Nanobody mutants against an AraC/XylS family regulator

The surface the binder covers is a mixed one: leucines, a methionine, a tryptophan and a phenylalanine give it a greasy core, while glutamines, serines and several positively charged residues lie among and around them. It belongs to an AraC/XylS family transcriptional regulator from Enterobacteriaceae, and the sequence used may be only one domain of it. Proteins of this family bind DNA and control transcription. The binder is a nanobody of 115 residues. Both chains are numbered sequentially, so the nanobody numbers do not follow an antibody scheme.

Target sequence: MRARCSSSGSRICPAQVRQLIMLSPAQAWSVSRVAKMLFLGESTLRRRLQQESQSFRQIVEEVRMAHALGQLQTTSRPIGEIAQNSGYQSGSRFTARFRQHYGLLPKHVR
Starting nanobody: QVQLQESGGGLVQAGGSLRLSCAVSGITDSNYLSYWYRQAPGKQRELVAIIGSEIHDFYADSAKGRFTISRDNTKNTVYLQMDNLKPEDTAVYYCNAEDRGRRYWGQGTQVTVSS

Co-folded model of the target and the binder:
Amino acid sequence: MRARCSSSGSRICPAQVRQLIMLSPAQAWSVSRVAKMLFLGESTLRRRLQQESQSFRQIVEEVRMAHALGQLQTTSRPIGEIAQNSGYQSGSRFTARFRQHYGLLPKHVR
Amino acid sequence: QVQLQESGGGLVQAGGSLRLSCAVSGITDSNYLSYWYRQAPGKQRELVAIIGSEIHDFYADSAKGRFTISRDNTKNTVYLQMDNLKPEDTAVYYCNAEDRGRRYWGQGTQVTVSS
Repeated sequence: MRARCSSSGSRICPAQVRQLIMLSPAQAWSVSRVAKMLFLGESTLRRRLQQESQSFRQIVEEVRMAHALGQLQTTSRPIGEIAQNSGYQSGSRFTARFRQHYGLLPKHVR
Repeated sequence: QVQLQESGGGLVQAGGSLRLSCAVSGITDSNYLSYWYRQAPGKQRELVAIIGSEIHDFYADSAKGRFTISRDNTKNTVYLQMDNLKPEDTAVYYCNAEDRGRRYWGQGTQVTVSS
């Protein structure tokens, strides 16, 4: 049985990192910041994520994209505003990453 | 200057409850994250819960379903409600806050859960 995120140990898993990013998806997240929050070294955090075949950048993007999708489907906010609230400074970059992630343009999921 | 002061620790029997308080002063960032950590004897300090300005809170797996973090902005106080306490919850509990990239710690409050 593969190791999973559990309540019983100091084992760090991608789900814990995802939950931390979800606190404020648009903030400037870094491995260093999350490592400090978890009382770990940066290399230790990177190694534990790699053991689950995950990278920090992938997790941040996953959280930001899910946040953006939620806002697109539950609000009428302009897409540019949703991009900014999801941590993207450029609407065109947001749209490109969103399409890469979901296979659809932001306007098409409303 | 940022200052944090914990209170509310004590001795409690297993199955009991405690509410910890962290009085926060000197914070300038209205969107700061507040944290509870704990450290049992001979163990590394570990994250318990985080509250931010958003609707999402973070709980370590050991705290989920038993502990609740909350904030009273009128009192600048962060709380940790701990229910159904177990001997494994025995530790010094610390609050912590981040303001403009710097982390500040309180002195800690002892929680002891007897079996």

The structures are computed, and the outcomes are too: a mutant's standing reflects a predicted interface score, not a measured affinity.

In the starting model, the binder's F58, in CDR2, packs against the target's Q19, L20 and L23. I50 and E54 from the same loop also lie on L23. In CDR1, Y35 packs on the target's M37, and the neighboring framework residue Y37 packs there too while hydrogen-bonding to the M37 backbone. In CDR3, E98 forms a salt bridge with the target's R33. R45 and W105, both framework, pack on the target's F39, and D61 hydrogen-bonds to the backbone of S7. This design is the first running best.

The first mutant is F58Y. The old phenylalanine sits in CDR2 on the target's Q19, L20 and L23, and the mutation keeps the aromatic ring while adding a polar hydroxyl. The mutant scores below the running best, which stays as it was. The model does not settle on a trustworthy placement for the complex, so no contacts can be read for Y58, and the reason for the drop stays open.

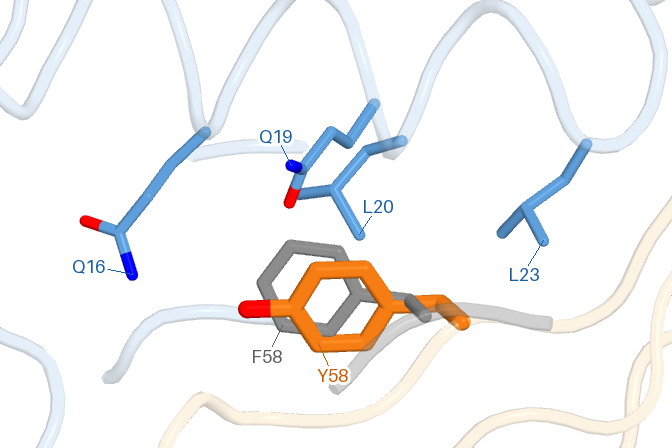
F58Y close-up, with the old side chain in gray, the new one in orange and the target's Q16, Q19, L20 and L23 in blue. The close-ups each come from a single predicted structure, whose polar contacts are dashed; the text counts only contacts that most of the models share.

At the same position, F58V replaces the ring with a small, branched aliphatic chain. What is at stake is the same packing on Q19, L20 and L23. This mutant scores far below the running best and is set aside. Here too the predicted complex is too uncertain to give contacts. Valine is still greasy, so lost size and lost aromaticity are the likelier causes, though that is an inference.

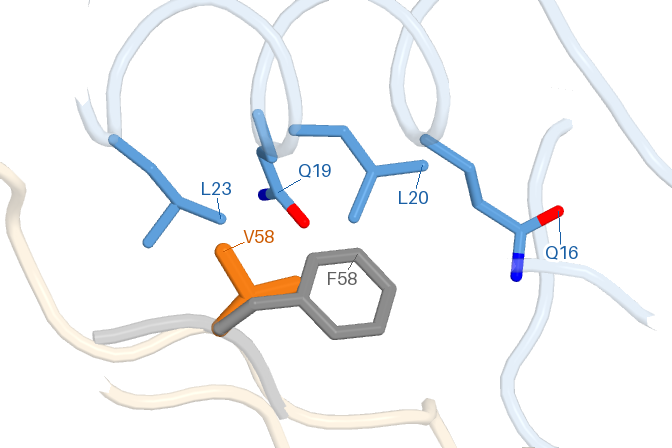
F58V laid onto the earlier design's pose, with the target's Q16, Q19, L20 and L23.

D57W moves one residue along CDR2. D57 only grazes the target's L23, and the mutation trades a small, negatively charged side chain for a large aromatic one. The score comes out level with the running best, and the mutation is not carried forward. The pose shifts: W57 makes only light contact with Q19 and L23, while the binder's H56 now packs on L23. The tryptophan's bulk probably gains little because so little of it meets the target.

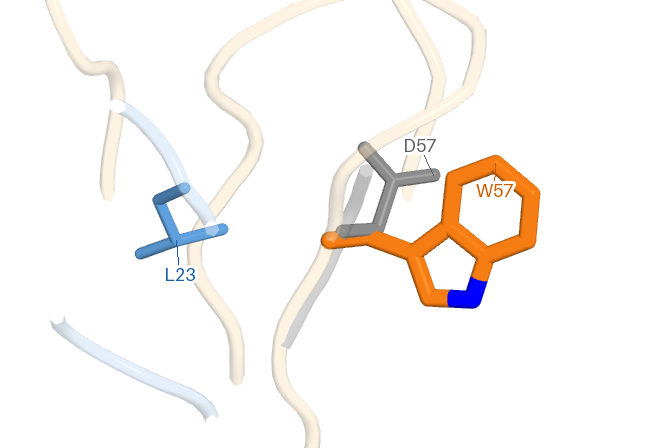
D57W close-up, with the target's L23.

R103L is in CDR3, where R103 makes slight contact with the target's K36 and M37. Leucine is shorter and carries no charge. The mutant lands far below the running best, so R103 stays. No reliable pose comes with it. Losing a positive charge beside the positively charged K36 might have been expected to help, so charge alone does not account for the result, and the contacts offer no other explanation.

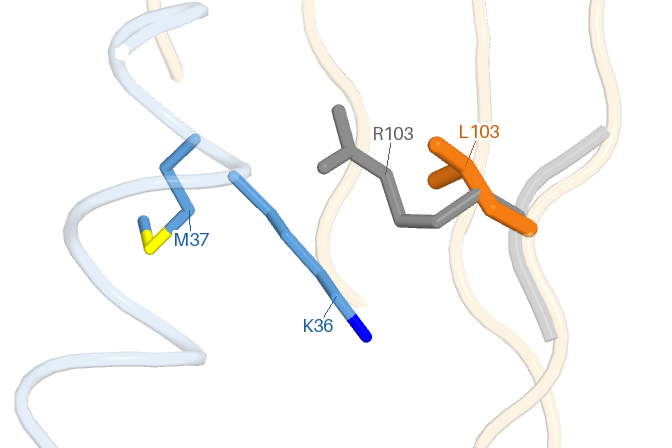
R103L laid onto the earlier design's pose, with the target's K36 and M37.

D57T returns to the residue that grazes L23, this time with a small, uncharged, polar side chain. The mutant scores above the running best and replaces it, so T57 is carried forward. T57 itself still only brushes L23. The changes lie nearby: the binder's H56 packs on L23, and the backbone of N31 hydrogen-bonds to the target's Q27. H56 made the same move in D57W without a gain in score, so the N31 bond is the more likely contributor, though this is only an inference.

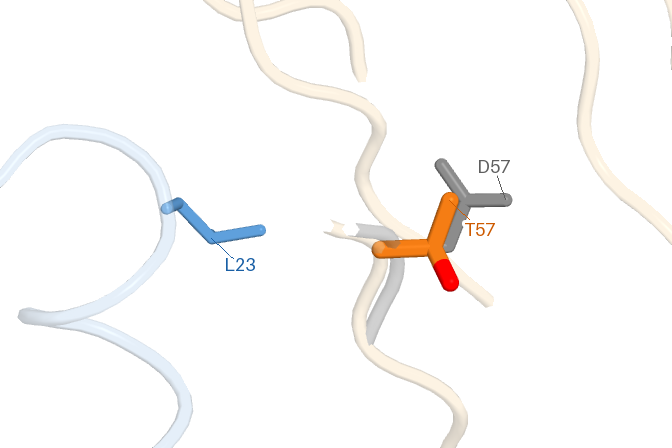
D57T close-up, with the target's L23.

H56V is tried on the D57T design, where H56 in CDR2 packs on the target's M22 and L23. Valine is smaller and has no ring. The result is below the running best, and H56 is kept. V56 still packs on L23 but no longer on M22, which fits a side chain too small to cover both.

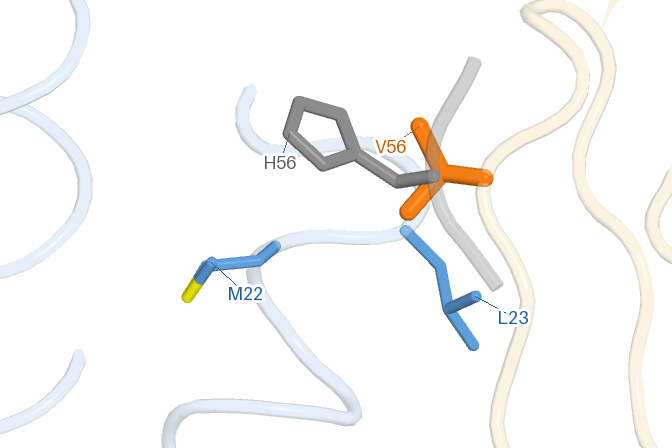
H56V close-up, with the target's M22 and L23.

L33W/F58Y/R100G changes three positions at once. L33, in CDR1, packs on the target's L23; F58 packs on Q16, Q19, L20 and L23; R100, in CDR3, has no steady contact with the target. The triple mutant scores above the running best, and all three mutations are carried forward. W33 now packs on L23, S24, W29 and M37, a much wider footprint than leucine had. Y58 keeps its packing on Q19, L20 and L23 and hydrogen-bonds to Q16. G100 touches nothing, and the N31 bond to Q27 is gone. The larger aromatic at 33 is a plausible source of the gain, but this mutant cannot divide the credit among the three.

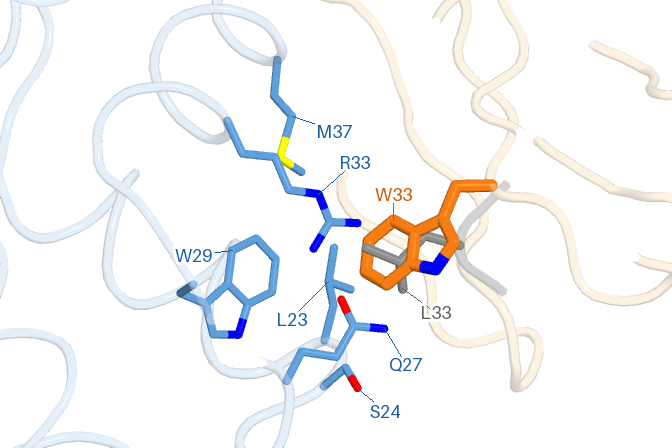
L33W close-up, with the target's L23, S24, Q27, W29, R33 and M37.

Y35I tests the CDR1 tyrosine that packs on the target's M37. Isoleucine is greasy but smaller, and it has no ring. The score drops far below the running best, and Y35 stays. I35 makes only a slight contact with M37, so the likely loss is the broad face that the aromatic ring laid against the methionine.

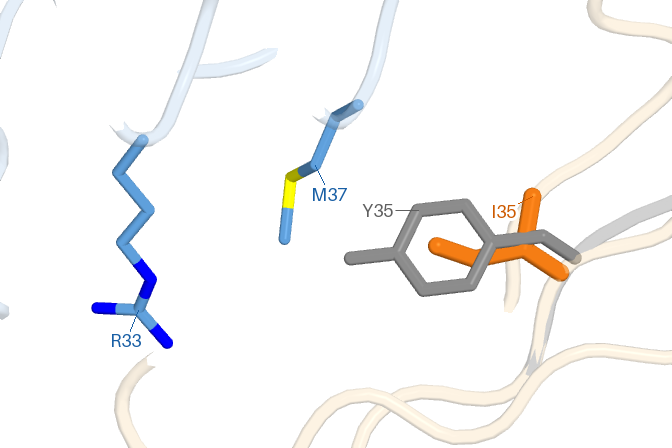
Y35I close-up, with the target's R33 and M37.

W33L puts leucine back at 33 while leaving Y58 and G100 in place. The tryptophan it removes packs on the target's L23, S24, W29 and M37. This mutant scores far below the running best, and W33 is retained. L33 reaches only L23, and Y58 packing on Q16 does not make up for the rest. The comparison isolates position 33: in this design the tryptophan matters a great deal, probably because of its size and aromatic surface.

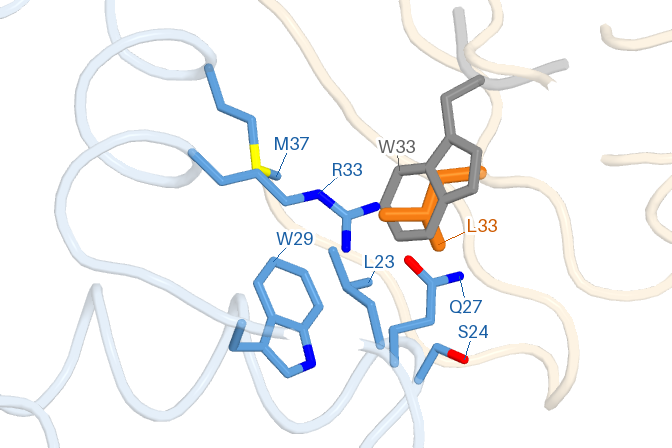
W33L close-up, with the target's L23, S24, Q27, W29, R33 and M37.

H56V/Y58V/E98Y changes two CDR2 residues and one in CDR3. H56 hydrogen-bonds to the backbone of the target's L23, Y58 hydrogen-bonds to Q16 and packs on Q19, L20 and L23, and E98 holds the salt bridge with R33. The mutant falls far below the running best, and none of its mutations is kept. With no dependable pose, the new contacts are unknown. The set puts at risk two polar contacts, a charge pair and an aromatic ring, and the blame cannot be split among them.

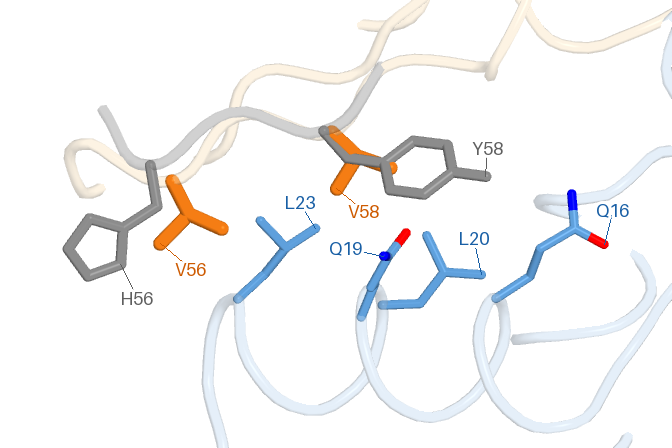
Y58V and H56V laid onto the earlier design's pose, with the target's Q16, Q19, L20 and L23.

I50K/Y58M/R103W also spans CDR2 and CDR3. I50 packs on the target's L23, Y58 has the contacts just described, and R103 packs on K36. The outcome is far below the running best, and all three old residues remain. The model gives no confident placement. A charged lysine in place of a greasy isoleucine on L23 looks unfavorable, but with three mutations together that is only a suspicion.

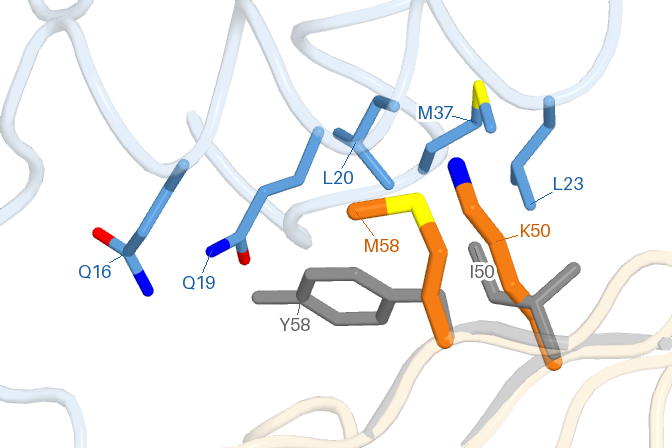
Y58M and I50K laid onto the earlier design's pose, with the target's Q16, Q19, L20, L23 and M37.

S53A/Y58T/R103L combines two CDR2 mutations with one in CDR3. S53 lightly touches the target's Q27, Y58 spans Q16, Q19, L20 and L23, and R103 packs on K36. Another large drop follows, leaving the running best unchanged. The binder sits differently in this model: A53 packs on Q27, T58 packs on M37 and F39, and L103 only skims K36. Threonine has no ring to fill tyrosine's old place, which may be part of the cause, but the three effects cannot be separated.

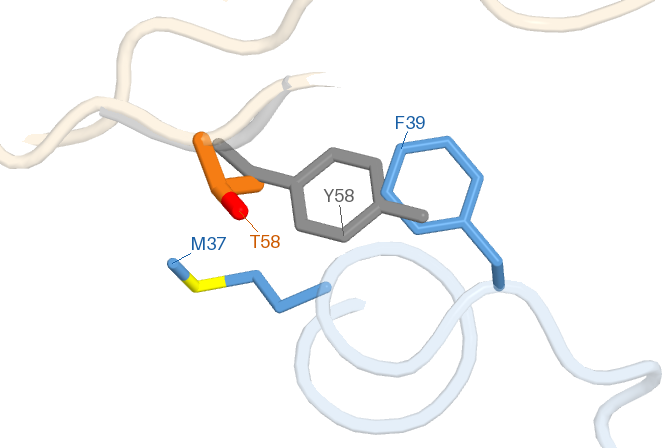
Y58T, with the old binder laid onto the new pose and the target's M37 and F39.

R103Y tests the CDR3 position by itself, on the running best, where R103 packs on the target's K36. Tyrosine is uncharged and aromatic. Its score matches the running best within the resolution of the comparison, so the arginine stays. Y103 also packs on K36, which may be why the exchange costs nothing: a long, charged chain and a broad ring can both cover that lysine.

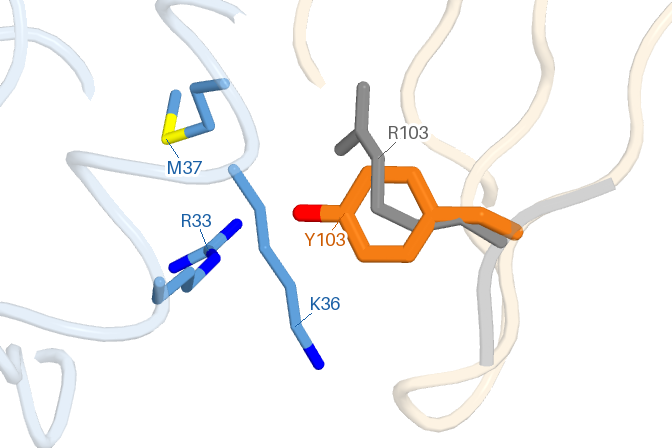
R103Y close-up, with the target's R33, K36 and M37.

Y58R replaces the CDR2 tyrosine with a long, positively charged chain. The old residue hydrogen-bonds to the target's Q16 and packs on Q19, L20 and L23. The mutant scores far below the running best and is not kept. No trustworthy pose is available, but placing a charge where a ring had covered two leucines is a likely reason.

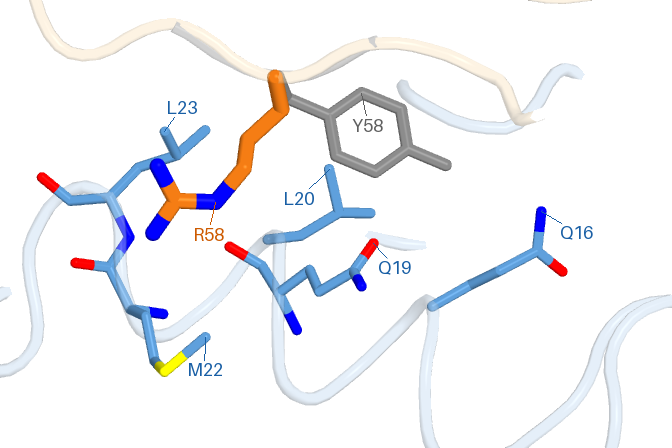
Y58R laid onto the earlier design's pose, with the target's Q16, Q19, L20, M22 and L23.

G52S adds a small polar side chain in CDR2, at a glycine with no steady contact with the target. It scores above the running best and takes its place, so S52 is carried forward. S52 makes no steady contact either. The listed contacts do not explain the gain; any effect would have to be indirect.

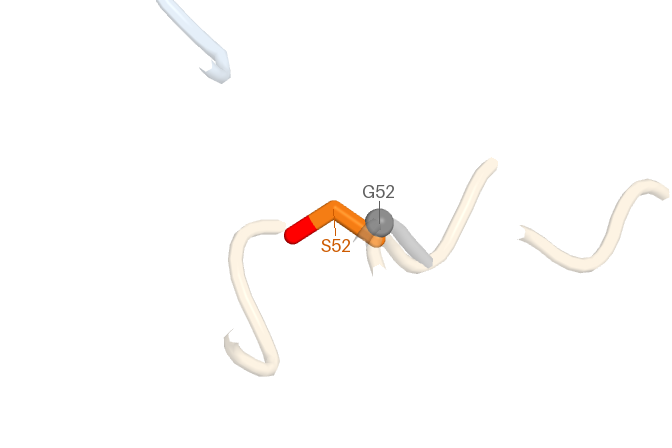
G52S close-up, with no target residue near enough to be drawn.

W33D swaps the large CDR1 aromatic for a small, negatively charged side chain. W33 packs on the target's L23, S24, W29 and M37. The mutant ends far below the running best, and W33 stays. Its pose is not reliable. Aspartate is too small to cover that patch and brings a charge to a largely greasy spot, so the drop is chemically reasonable.

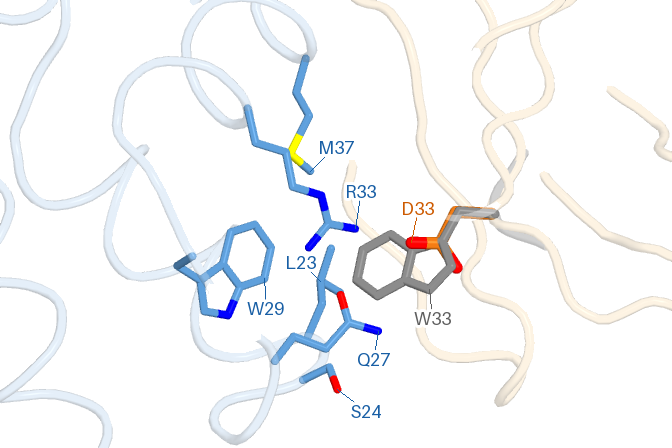
W33D laid onto the earlier design's pose, with the target's L23, S24, Q27, W29, R33 and M37.

The overall best is therefore the G52S mutant, which differs from the starting nanobody by L33W, G52S, D57T, F58Y and R100G. It scores far above the start, and its predicted interface is confident.

Final nanobody: QVQLQESGGGLVQAGGSLRLSCAVSGITDSNYWSYWYRQAPGKQRELVAIISSEIHTYYADSAKGRFTISRDNTKNTVYLQMDNLKPEDTAVYYCNAEDGGRRYWGQGTQVTVSS

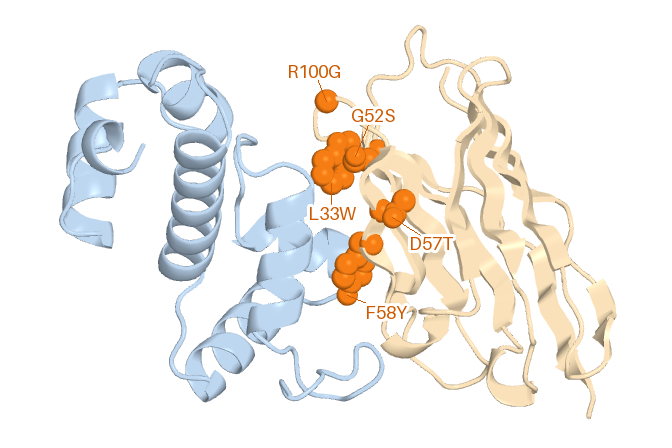
The whole final complex, with the target in pale blue, the binder in pale orange and the side chains that differ from the start as orange spheres.

What this target wants from a binder, as far as the predictions go, is aromatic surface on its greasy core. At 33 they favor tryptophan, which covers L23, S24, W29 and M37; leucine covers too little, and aspartate also scores far lower. At 35 they favor tyrosine against M37 over the smaller isoleucine. Position 58 calls for a ring over Q19, L20 and L23. Valine and arginine each fail there as single mutations, and the mutants carrying methionine or threonine also score far lower, though other mutations came with them. Tyrosine at 58 depends on its surroundings: alone in the starting design it lowers the score, yet it belongs to the triple mutant that raises it, where it also bonds to Q16.

Around that core, the predictions favor histidine over valine at 56 and threonine over aspartate at 57, where tryptophan brings no gain. At 103, arginine and tyrosine serve about equally well over K36, while leucine alone is costly. Serine at 52 helps for reasons the contacts do not show, and the share owed to glycine at 100 is unknown. E98, paired with the target's R33, and I50, on L23, are sensible to keep, but they were changed only alongside other residues. Y37, R45 and W105 hold the M37 and F39 side of the interface in the model and were never varied. The things to avoid are small or charged side chains at 33, and valine or arginine at 58.